Biochemist: What is the target, and where does the binder sit?

Structural biologist: It is a phosphohistidine phosphatase from Pseudomonadaceae. The site consists mostly of two loops and nearby helical residues, faced by the first and third helices of a 90-residue minibinder. Every structure and binding change here is predicted, not measured.

Biochemist: The target sequence is: MKLWLLRHGEAEARAPSDELRELTPAGRAAVLRSAAQLQGADLQLILASPYVRARQTAALVQQHLAWAGEPHTAGWATPDGEPERALVELERQGVERLLLVTHNPFVGDLAGWLLHGHRQAPVPMGTACLLCLEAPLPLAGGFDLVKRFDA

The starting binder, our first baseline, is: MSRREVFARIQRLLEDLFEENAAGRPNLEKVKELREKVIEAYENGDITKKEYKAFMRLLDKLERLVLAKIREQERDGGGGGDDRRRRRRR

The two are predicted to dock like this:
């Protein structure tokens, strides 16, 4: 599995609810810089949290790459998502190359757990930070970090 | 126990050992015991060949980390010369 993890871009502080917070202009620009790093990734699937800022982030990646598919919503990929459940759901997708657009603390917790096999060292990820993790079979501790981009 | 349950149990045992090692409690004996359980699970048909290879790769990684932690603790605890422990126990 080649798993790309992207934390959503910078979002406006104010909205009718947290789920409705939209990307700032600076957040959109940062996401486009991270999207450029996905050139040639040959993604089979783009998953995003149902939160507006994550969906907007995935849409910018799709548009930048001219990706032929449509991003799908992953209801388990919220800020309080659980890494064990996430791994089960990622494996169930049945694809080898995919992008997950999501949030801290979940994205950092997931990345650290996949890399180390333990939960004591979450990966620090700023907004629009992009990681590429790779493993022959998706097991906790079985992934290697093959790319990091800090937008 | 189903194949899915065997797979999930091996994953949990691996995570426990990674956690214990990171917390400064390396345990080479448990790593060897888990390796034997993974071999038995494959021989019994409880896990696939792909799963077996992936678990063996993880056990190799874990064993390297456990051995490194043991050497680190032996270096830090080896050779008498730290009188601070004796003074603080009085």
């Amino acid at each position: 599995m080649k798993l790309w993890l992207l934390r959503h871009g910078e979002a406006e502080a104010r909205a009718p609810s947290d789920e409705l917070r939209e990307l700032t202009p600076a957040g959109r620009a940062a996401v486009l810089r991270s999207a450029a790093q996905l050139q040639g990734a040959d993604l089979q699937l783009i998953l995003a949290s149902p939160y507006v800022r994550a969906r907007q982030t995935a849409a910018l990646v799709q548009q930048h790459l001219a990706w032929a598919g449509e991003p799908h919503t992953a209801g388990w990929a919220t800020p309080d998502g659980e890494p064990e459940r996430a791994l089960v759901e990622l494996e169930r997708q049945g694809v080898e190359r995919l992008l997950l657009v999501t949030h801290n603390p979940f994205v950092g917790d997931l990345a650290g757990w996949l890399l180390h096999g333990h939960r004591q060292a979450p990966v620090p990820m700023g907004t629009a930070c992009l990681l590429c993790l790779e493993a022959p079979l998706p097991l906790a501790g079985g992934f290697d970090l093959v790319k990091r981009f800090d937008a | 126990m189903s194949r899915r349950e065997v797979f999930a149990r091996i994953q949990r045992l691996l995570e426990d050992l990674f956690e214990e090692n990171a917390a400064g409690r390396p345990n080479l004996e448990k790593v060897k015991e888990l390796r034997e359980k993974v071999i038995e699970a494959y021989e019994n048909g409880d896990i696939t060949k792909k799963e077996y290879k992936a678990f063996m790769r993880l056990l190799d990684k874990l064993e390297r980390l456990v051995l490194a932690k043991i050497r680190e603790q032996e270096r830090d605890g080896g050779g008498g010369g730290d009188d601070r422990r004796r003074r603080r126990r009085r």

Is the binder's Glu15→Ala mutant predicted to bind more strongly?

Structural biologist: Yes, it appears to. In the first helix, Glu15 packs against and hydrogen-bonds to target Trp113 and pairs with Arg119, but lies near the target's negative Glu84. Alanine merely grazes target Gly117, so relieving the repulsion probably outweighs the lost contacts. This becomes the baseline.

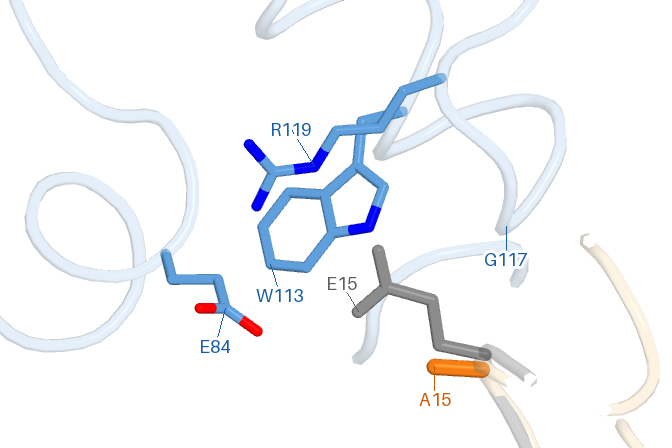
Glu15→Ala, with the old side chain gray, the new one orange, and target Glu84, Trp113, Gly117 and Arg119 blue. In every panel, a dashed line is a polar contact in that particular model; the description keeps to bonds found in a majority of the models.

Biochemist: Would Phe7→Tyr with Ala15→Tyr bind any differently from the baseline?

Structural biologist: Yes, more strongly in the prediction, and both carry forward. Either ring at binder position 7 rests on target Leu139. Tyr15 reaches target Trp113 and Ala140 and hydrogen-bonds to the Ala140 backbone. Filling that space without a charge plausibly helps, though neither replacement is isolated here.

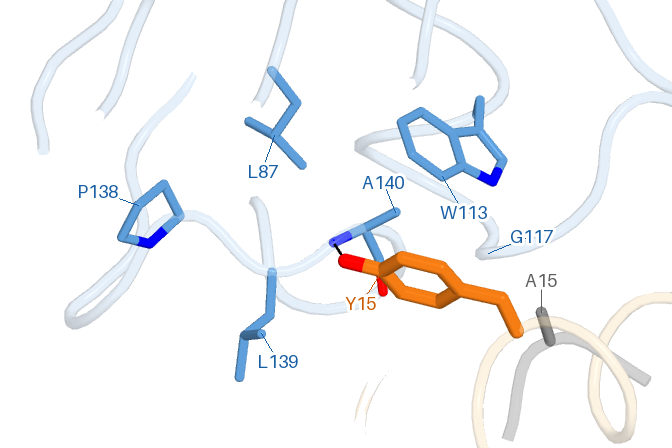
Ala15→Tyr among target Leu87, Trp113, Leu139 and Ala140.

Biochemist: What happens to binding with Tyr15→Ile, Phe18→His, Phe55→Met and Lys61→Leu?

Structural biologist: It likely falls sharply, and no reliable placement emerges. In the baseline, Phe18 meets target Gly117, while in the third helix Phe55 covers target Leu139 and Lys61 hydrogen-bonds to the target backbone at Leu115 and Gly141. Isoleucine and leucine cannot supply the side-chain hydrogen bonds of Tyr15 and Lys61, but the blame cannot be apportioned.

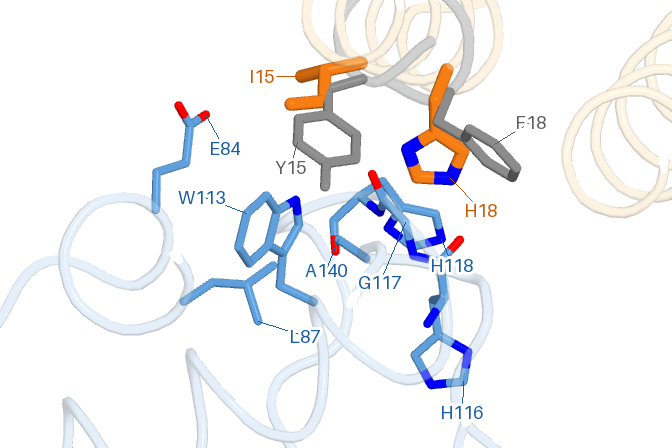
Tyr15→Ile and Phe18→His, overlaid on the baseline pose near target Trp113, Gly117 and Ala140.

Biochemist: Does Ala22→Gly with Lys50→Val impair binding?

Structural biologist: Yes, predicted binding is badly impaired. Ala22 nestles against target His118 and Gln120, which glycine hardly reaches, whereas valine preserves Lys50's contact with target Leu137. Glycine may cost packing and helix stability in this setting.

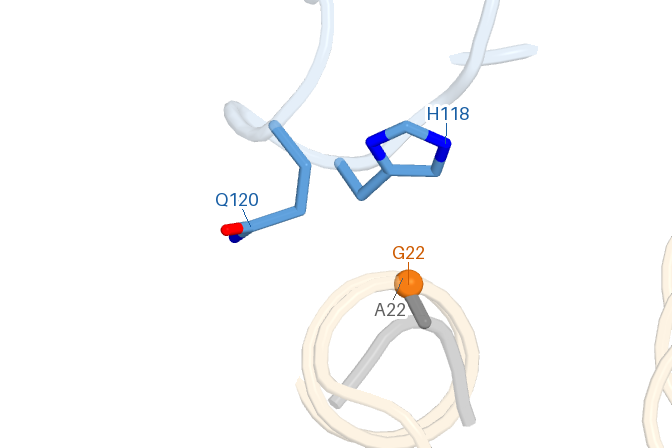
Ala22→Gly beside target His118 and Gln120.

Biochemist: Is the Tyr15→Glu mutant predicted to bind more strongly?

Structural biologist: No, it appears to bind far more weakly. Glutamate recovers its bonds to target Trp113 and Arg119, but gives up Ala140 and again approaches Glu84. This suggests that a salt bridge can be a poor bargain beside a like charge.

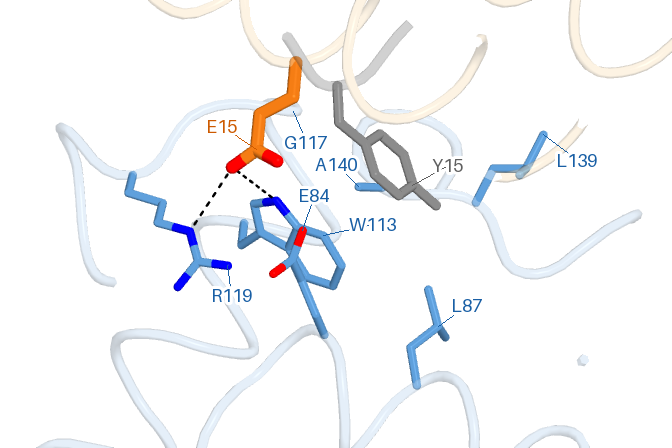
Tyr15→Glu among target Glu84, Trp113, Arg119 and Ala140.

Biochemist: Would Phe55→Pro make any difference?

Structural biologist: Yes, modelled binding is much weaker, and the binder sits differently. The ring on target Leu139 is gone, and proline finds no lasting contact. Lacking a backbone amide hydrogen, it may also distort the third helix.

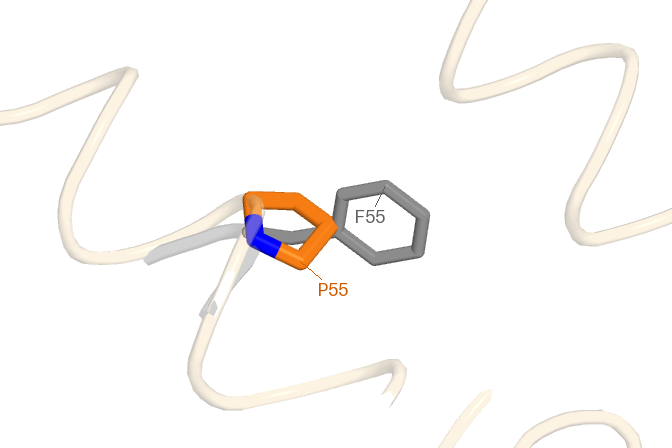
Phe55→Pro, with the old binder overlaid on the new pose.

Biochemist: What happens with Tyr7→Ile, Ala54→Ile, Leu58→Met and Lys61→Tyr?

Structural biologist: Binding likely drops steeply, with no dependable arrangement to inspect. The baseline's Tyr7, Ala54 and Leu58 together cover target Leu137, Leu139 and Gly141. Reshaping that surface while replacing Lys61 may spoil the fit.

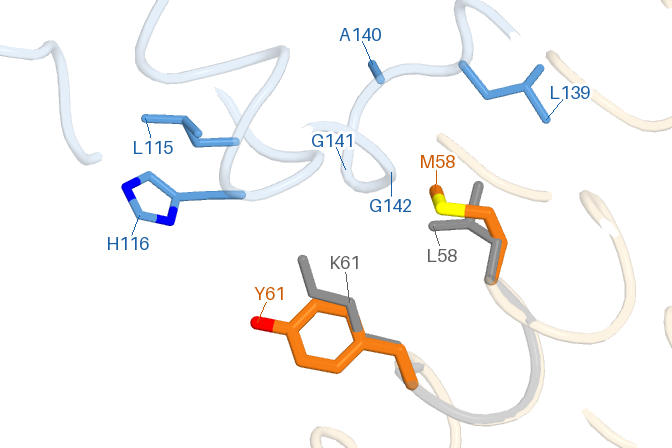
Lys61→Tyr and Leu58→Met, overlaid on the baseline pose near target Leu115, Leu139 and Gly141.

Biochemist: Do Tyr7→Phe, Leu14→Phe, Tyr15→Glu and Lys37→Leu impair binding?

Structural biologist: Yes, severely, according to the prediction. Phe7 still meets target Leu139, and binder positions 14 and 37 have no stable contact before or after. Glu15 pairs with target Arg119 but sits near Glu84 and lacks tyrosine's hold on Trp113 and Ala140. Its effect alone makes it the leading suspect.

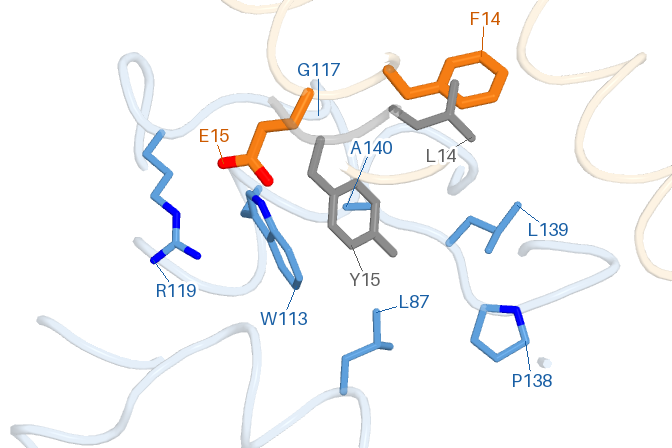
Tyr15→Glu and Leu14→Phe near target Trp113, Arg119 and Ala140.

Biochemist: Is Lys50→Val alone predicted to strengthen binding?

Structural biologist: No, it appears comparable, and the baseline stands. Either side chain leans on target Leu137, and new bonds from binder Arg57 to target Gly142 and Asp144 bring no evident benefit. That points to Gly22, alone or combined with valine, as the earlier pair's problem.

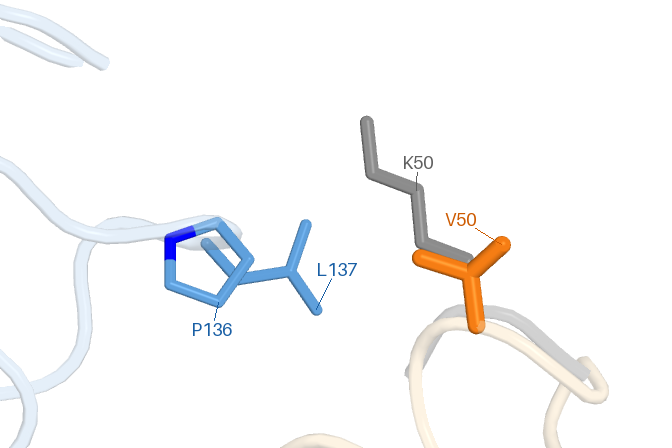
Lys50→Val beside target Pro136 and Leu137.

Biochemist: Would Phe18→Gln, Ala22→Gly, Ala23→Arg and Tyr52→Phe change binding?

Structural biologist: Yes, it is predicted to be stronger, and all four enter the baseline. Gln18 keeps the contact with target Gly117 and adds a hydrogen bond to the Ala140 backbone. Arg23 lies against target Gln120, which Ala23 only brushes, while position 52 stays out of steady contact. Elsewhere, binder Arg57 pairs with target Asp144 and binder Leu58 reaches target Gly142, though Tyr7 eases off target Leu139. The gains may offset Gly22's lost packing, but no single replacement can claim the credit.

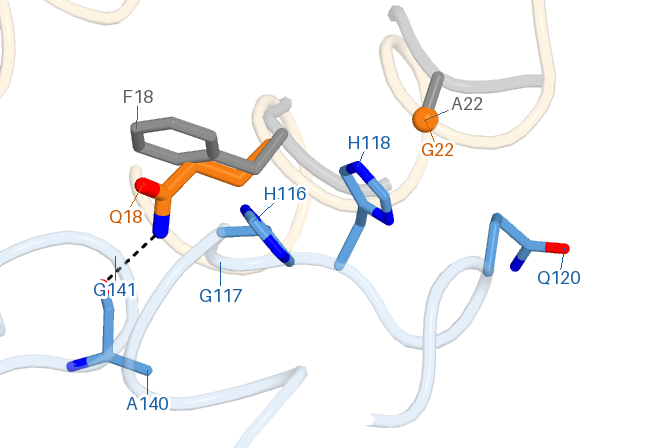
Phe18→Gln and Ala22→Gly near target Gly117, His118, Gln120 and Ala140.

Biochemist: What happens with Glu19→Asp, Glu51→Thr, Leu58→Val and Lys61→Glu?

Structural biologist: Binding likely goes far down, and the binder's position becomes uncertain. Glu19 hydrogen-bonds to target Gln120 and the Arg119 backbone, which the shorter aspartate may not reach. Valine likewise shortens Leu58, and glutamate cannot donate Lys61's hydrogen bonds. Any of these could contribute.

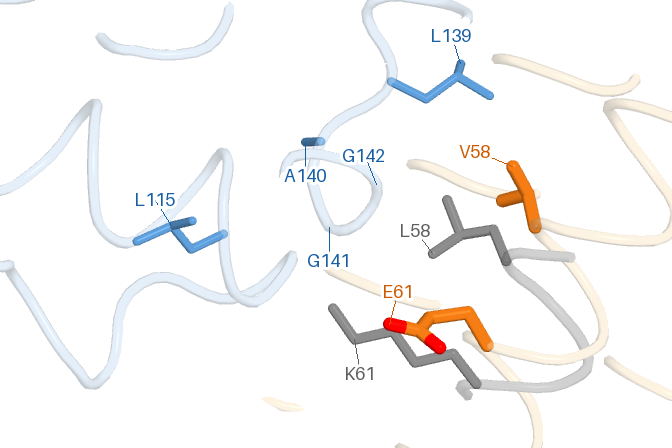
Leu58→Val and Lys61→Glu, overlaid on the baseline pose near target Leu115, Leu139 and Gly141.

Biochemist: Do Ala8→Leu, Gln18→Met, Lys50→Val and Gly80→Pro impair binding?

Structural biologist: No, predicted binding is left intact, though the baseline stays. Met18 touches target Gly117 without bonding to Ala140, Val50 loses a glancing contact, and binder positions 8 and 80 have no steady partner. Binder Arg57 also loses its salt bridge. The contacts do not explain why these losses are tolerated.

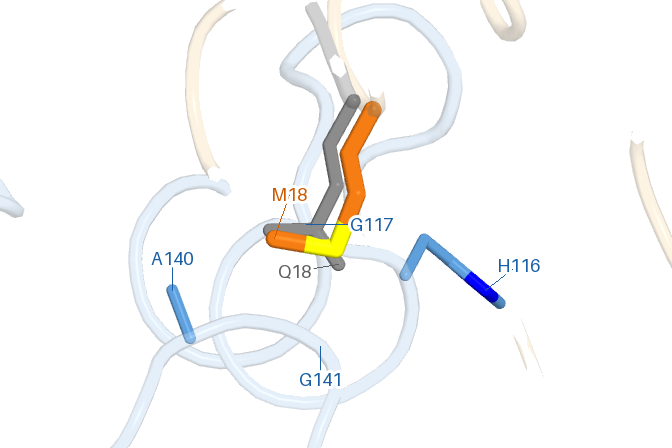
Gln18→Met beside target Gly117 and Ala140.

Biochemist: Is the mutant with Tyr7→Val, Arg23→His, Ala54→Glu and Lys61→His predicted to bind more strongly?

Structural biologist: No, it appears far weaker, with no convincing docked position. Glu54 would put a charge where alanine meets the target's nonpolar Leu137, and the histidines may lack the reach of Arg23 and Lys61. Those effects cannot be separated.

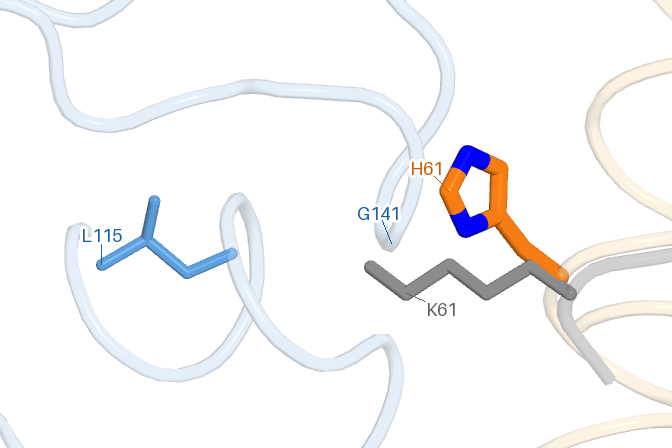
Lys61→His, overlaid on the baseline pose beside target Leu115 and Gly141.

Biochemist: Would Gln18→Met, Lys37→Ser, Gln73→Asn and Gly81→Ser alter binding?

Structural biologist: Yes, it is expected to weaken. Met18 again lacks the bond to target Ala140, and binder Leu58 slips off target Gly142. The other three positions make no regular target contact. Since Met18 is tolerated in different company, it seems only part of the explanation.

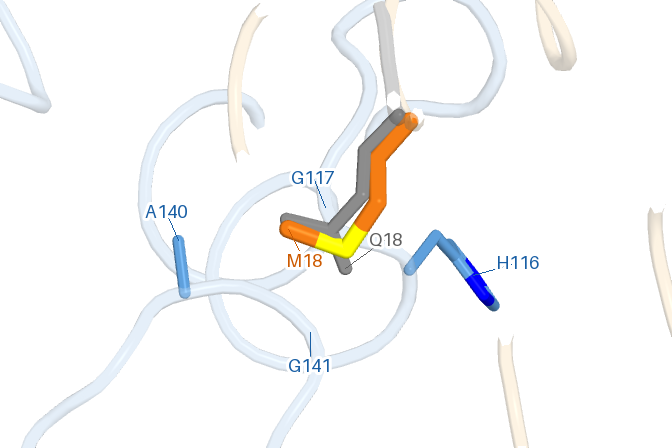
Gln18→Met among target His116, Gly117, Ala140 and Gly141.

Biochemist: What happens in the Glu19→Trp mutant?

Structural biologist: Binding likely falls a long way. Tryptophan still touches target Arg119 but loses the packing on His118 and the hydrogen bonds to that loop, and binder Arg23 leaves target Gln120. Bulk seems a poor substitute for a well-placed hydrogen-bond acceptor.

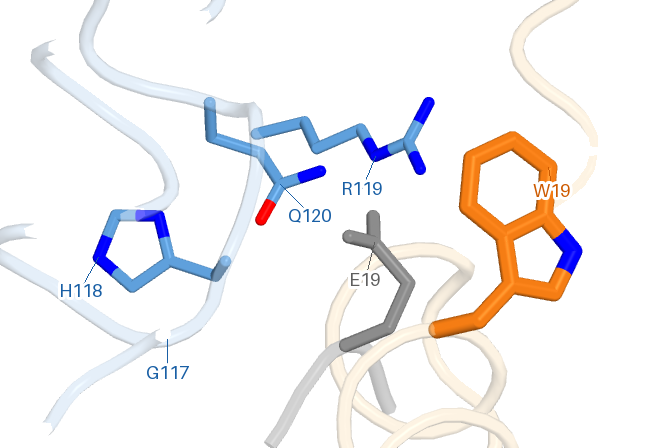
Glu19→Trp beside target His118, Arg119 and Gln120.

Biochemist: Does Gln18→Phe with Lys61→Asp impair binding?

Structural biologist: Yes, computed binding suffers greatly. Phe18 keeps target Gly117 but loses the Ala140 bond, Asp61 holds neither target Leu115 nor Gly141, and binder Arg57's salt bridge disappears. Earlier baselines accommodate Phe18, so I suspect the short, negative aspartate more, though it is not isolated.

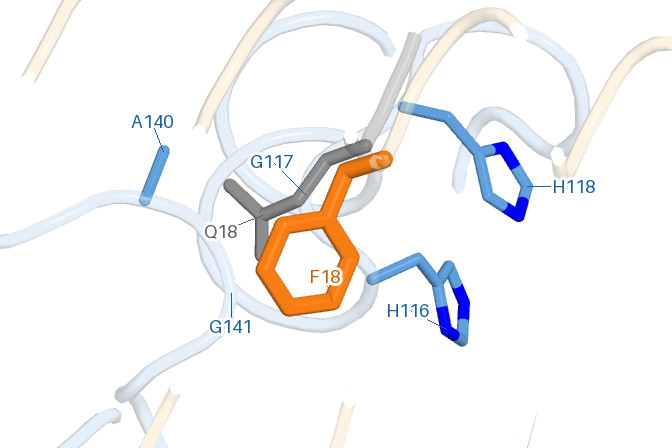
Gln18→Phe near target Gly117, His118 and Ala140.

Biochemist: Are Gln18→Ser, Gly22→Asn, Ala54→Met and Phe55→Ile predicted to strengthen binding?

Structural biologist: No, it appears much weaker, and no trustworthy complex emerges. Serine may fall short of target Ala140, methionine may crowd target Leu137, and isoleucine may cover target Leu139 poorly, but these remain guesses.

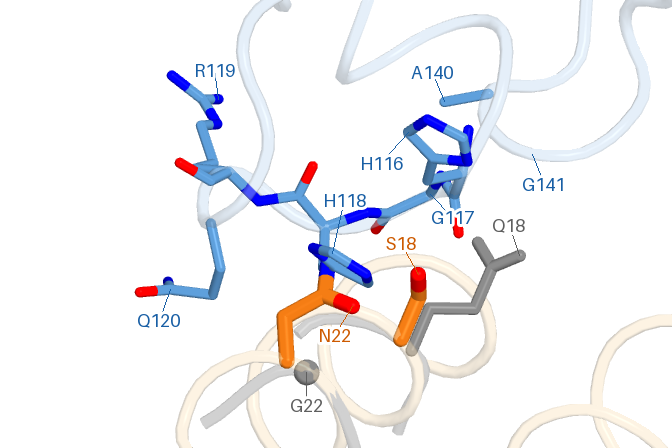
Gln18→Ser and Gly22→Asn, overlaid on the baseline pose near target His118, Gln120 and Ala140.

Biochemist: Which design is best overall?

Structural biologist: The one carrying Phe7→Tyr, Glu15→Tyr, Phe18→Gln, Ala22→Gly, Ala23→Arg and Tyr52→Phe. It is predicted to bind far better than the start, with a confidently modelled interface.

Its sequence is: MSRREVYARIQRLLYDLQEENGRGRPNLEKVKELREKVIEAYENGDITKKEFKAFMRLLDKLERLVLAKIREQERDGGGGGDDRRRRRRR

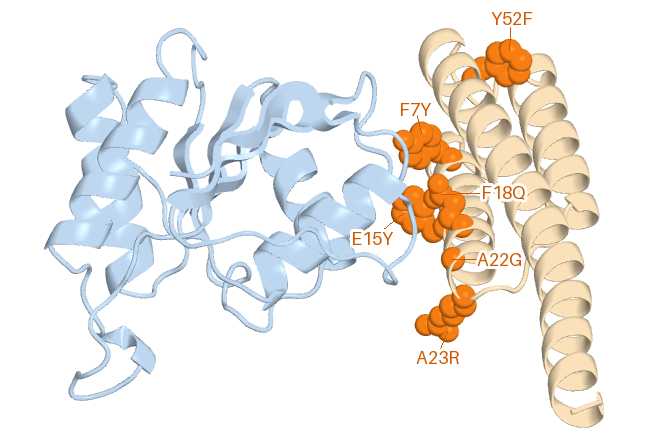
The final complex, with the target pale blue, the binder pale orange and side chains that differ from the start as orange spheres.

Biochemist: What does this target want from a binder?

Structural biologist: The predictions favor nonpolar packing combined with hydrogen bonds to the target's backbone. On the first helix, the clearest preferences are an uncharged tyrosine at 15, against target Trp113 and Ala140, and glutamate at 19, bonding to target Arg119 and Gln120. Binder Gln18 and Arg23 add contacts, though their benefit appears only within a group.

On the third helix, they favor Phe55 over target Leu139, a small Ala54 against target Leu137, Leu58 along the same loop, and a long hydrogen-bond donor, Lys61, reaching target Leu115 and Gly141. That evidence comes mostly from combined replacements. The predictions argue against a negative charge at 15, tryptophan at 19, proline at 55, and combinations that surrender Lys61.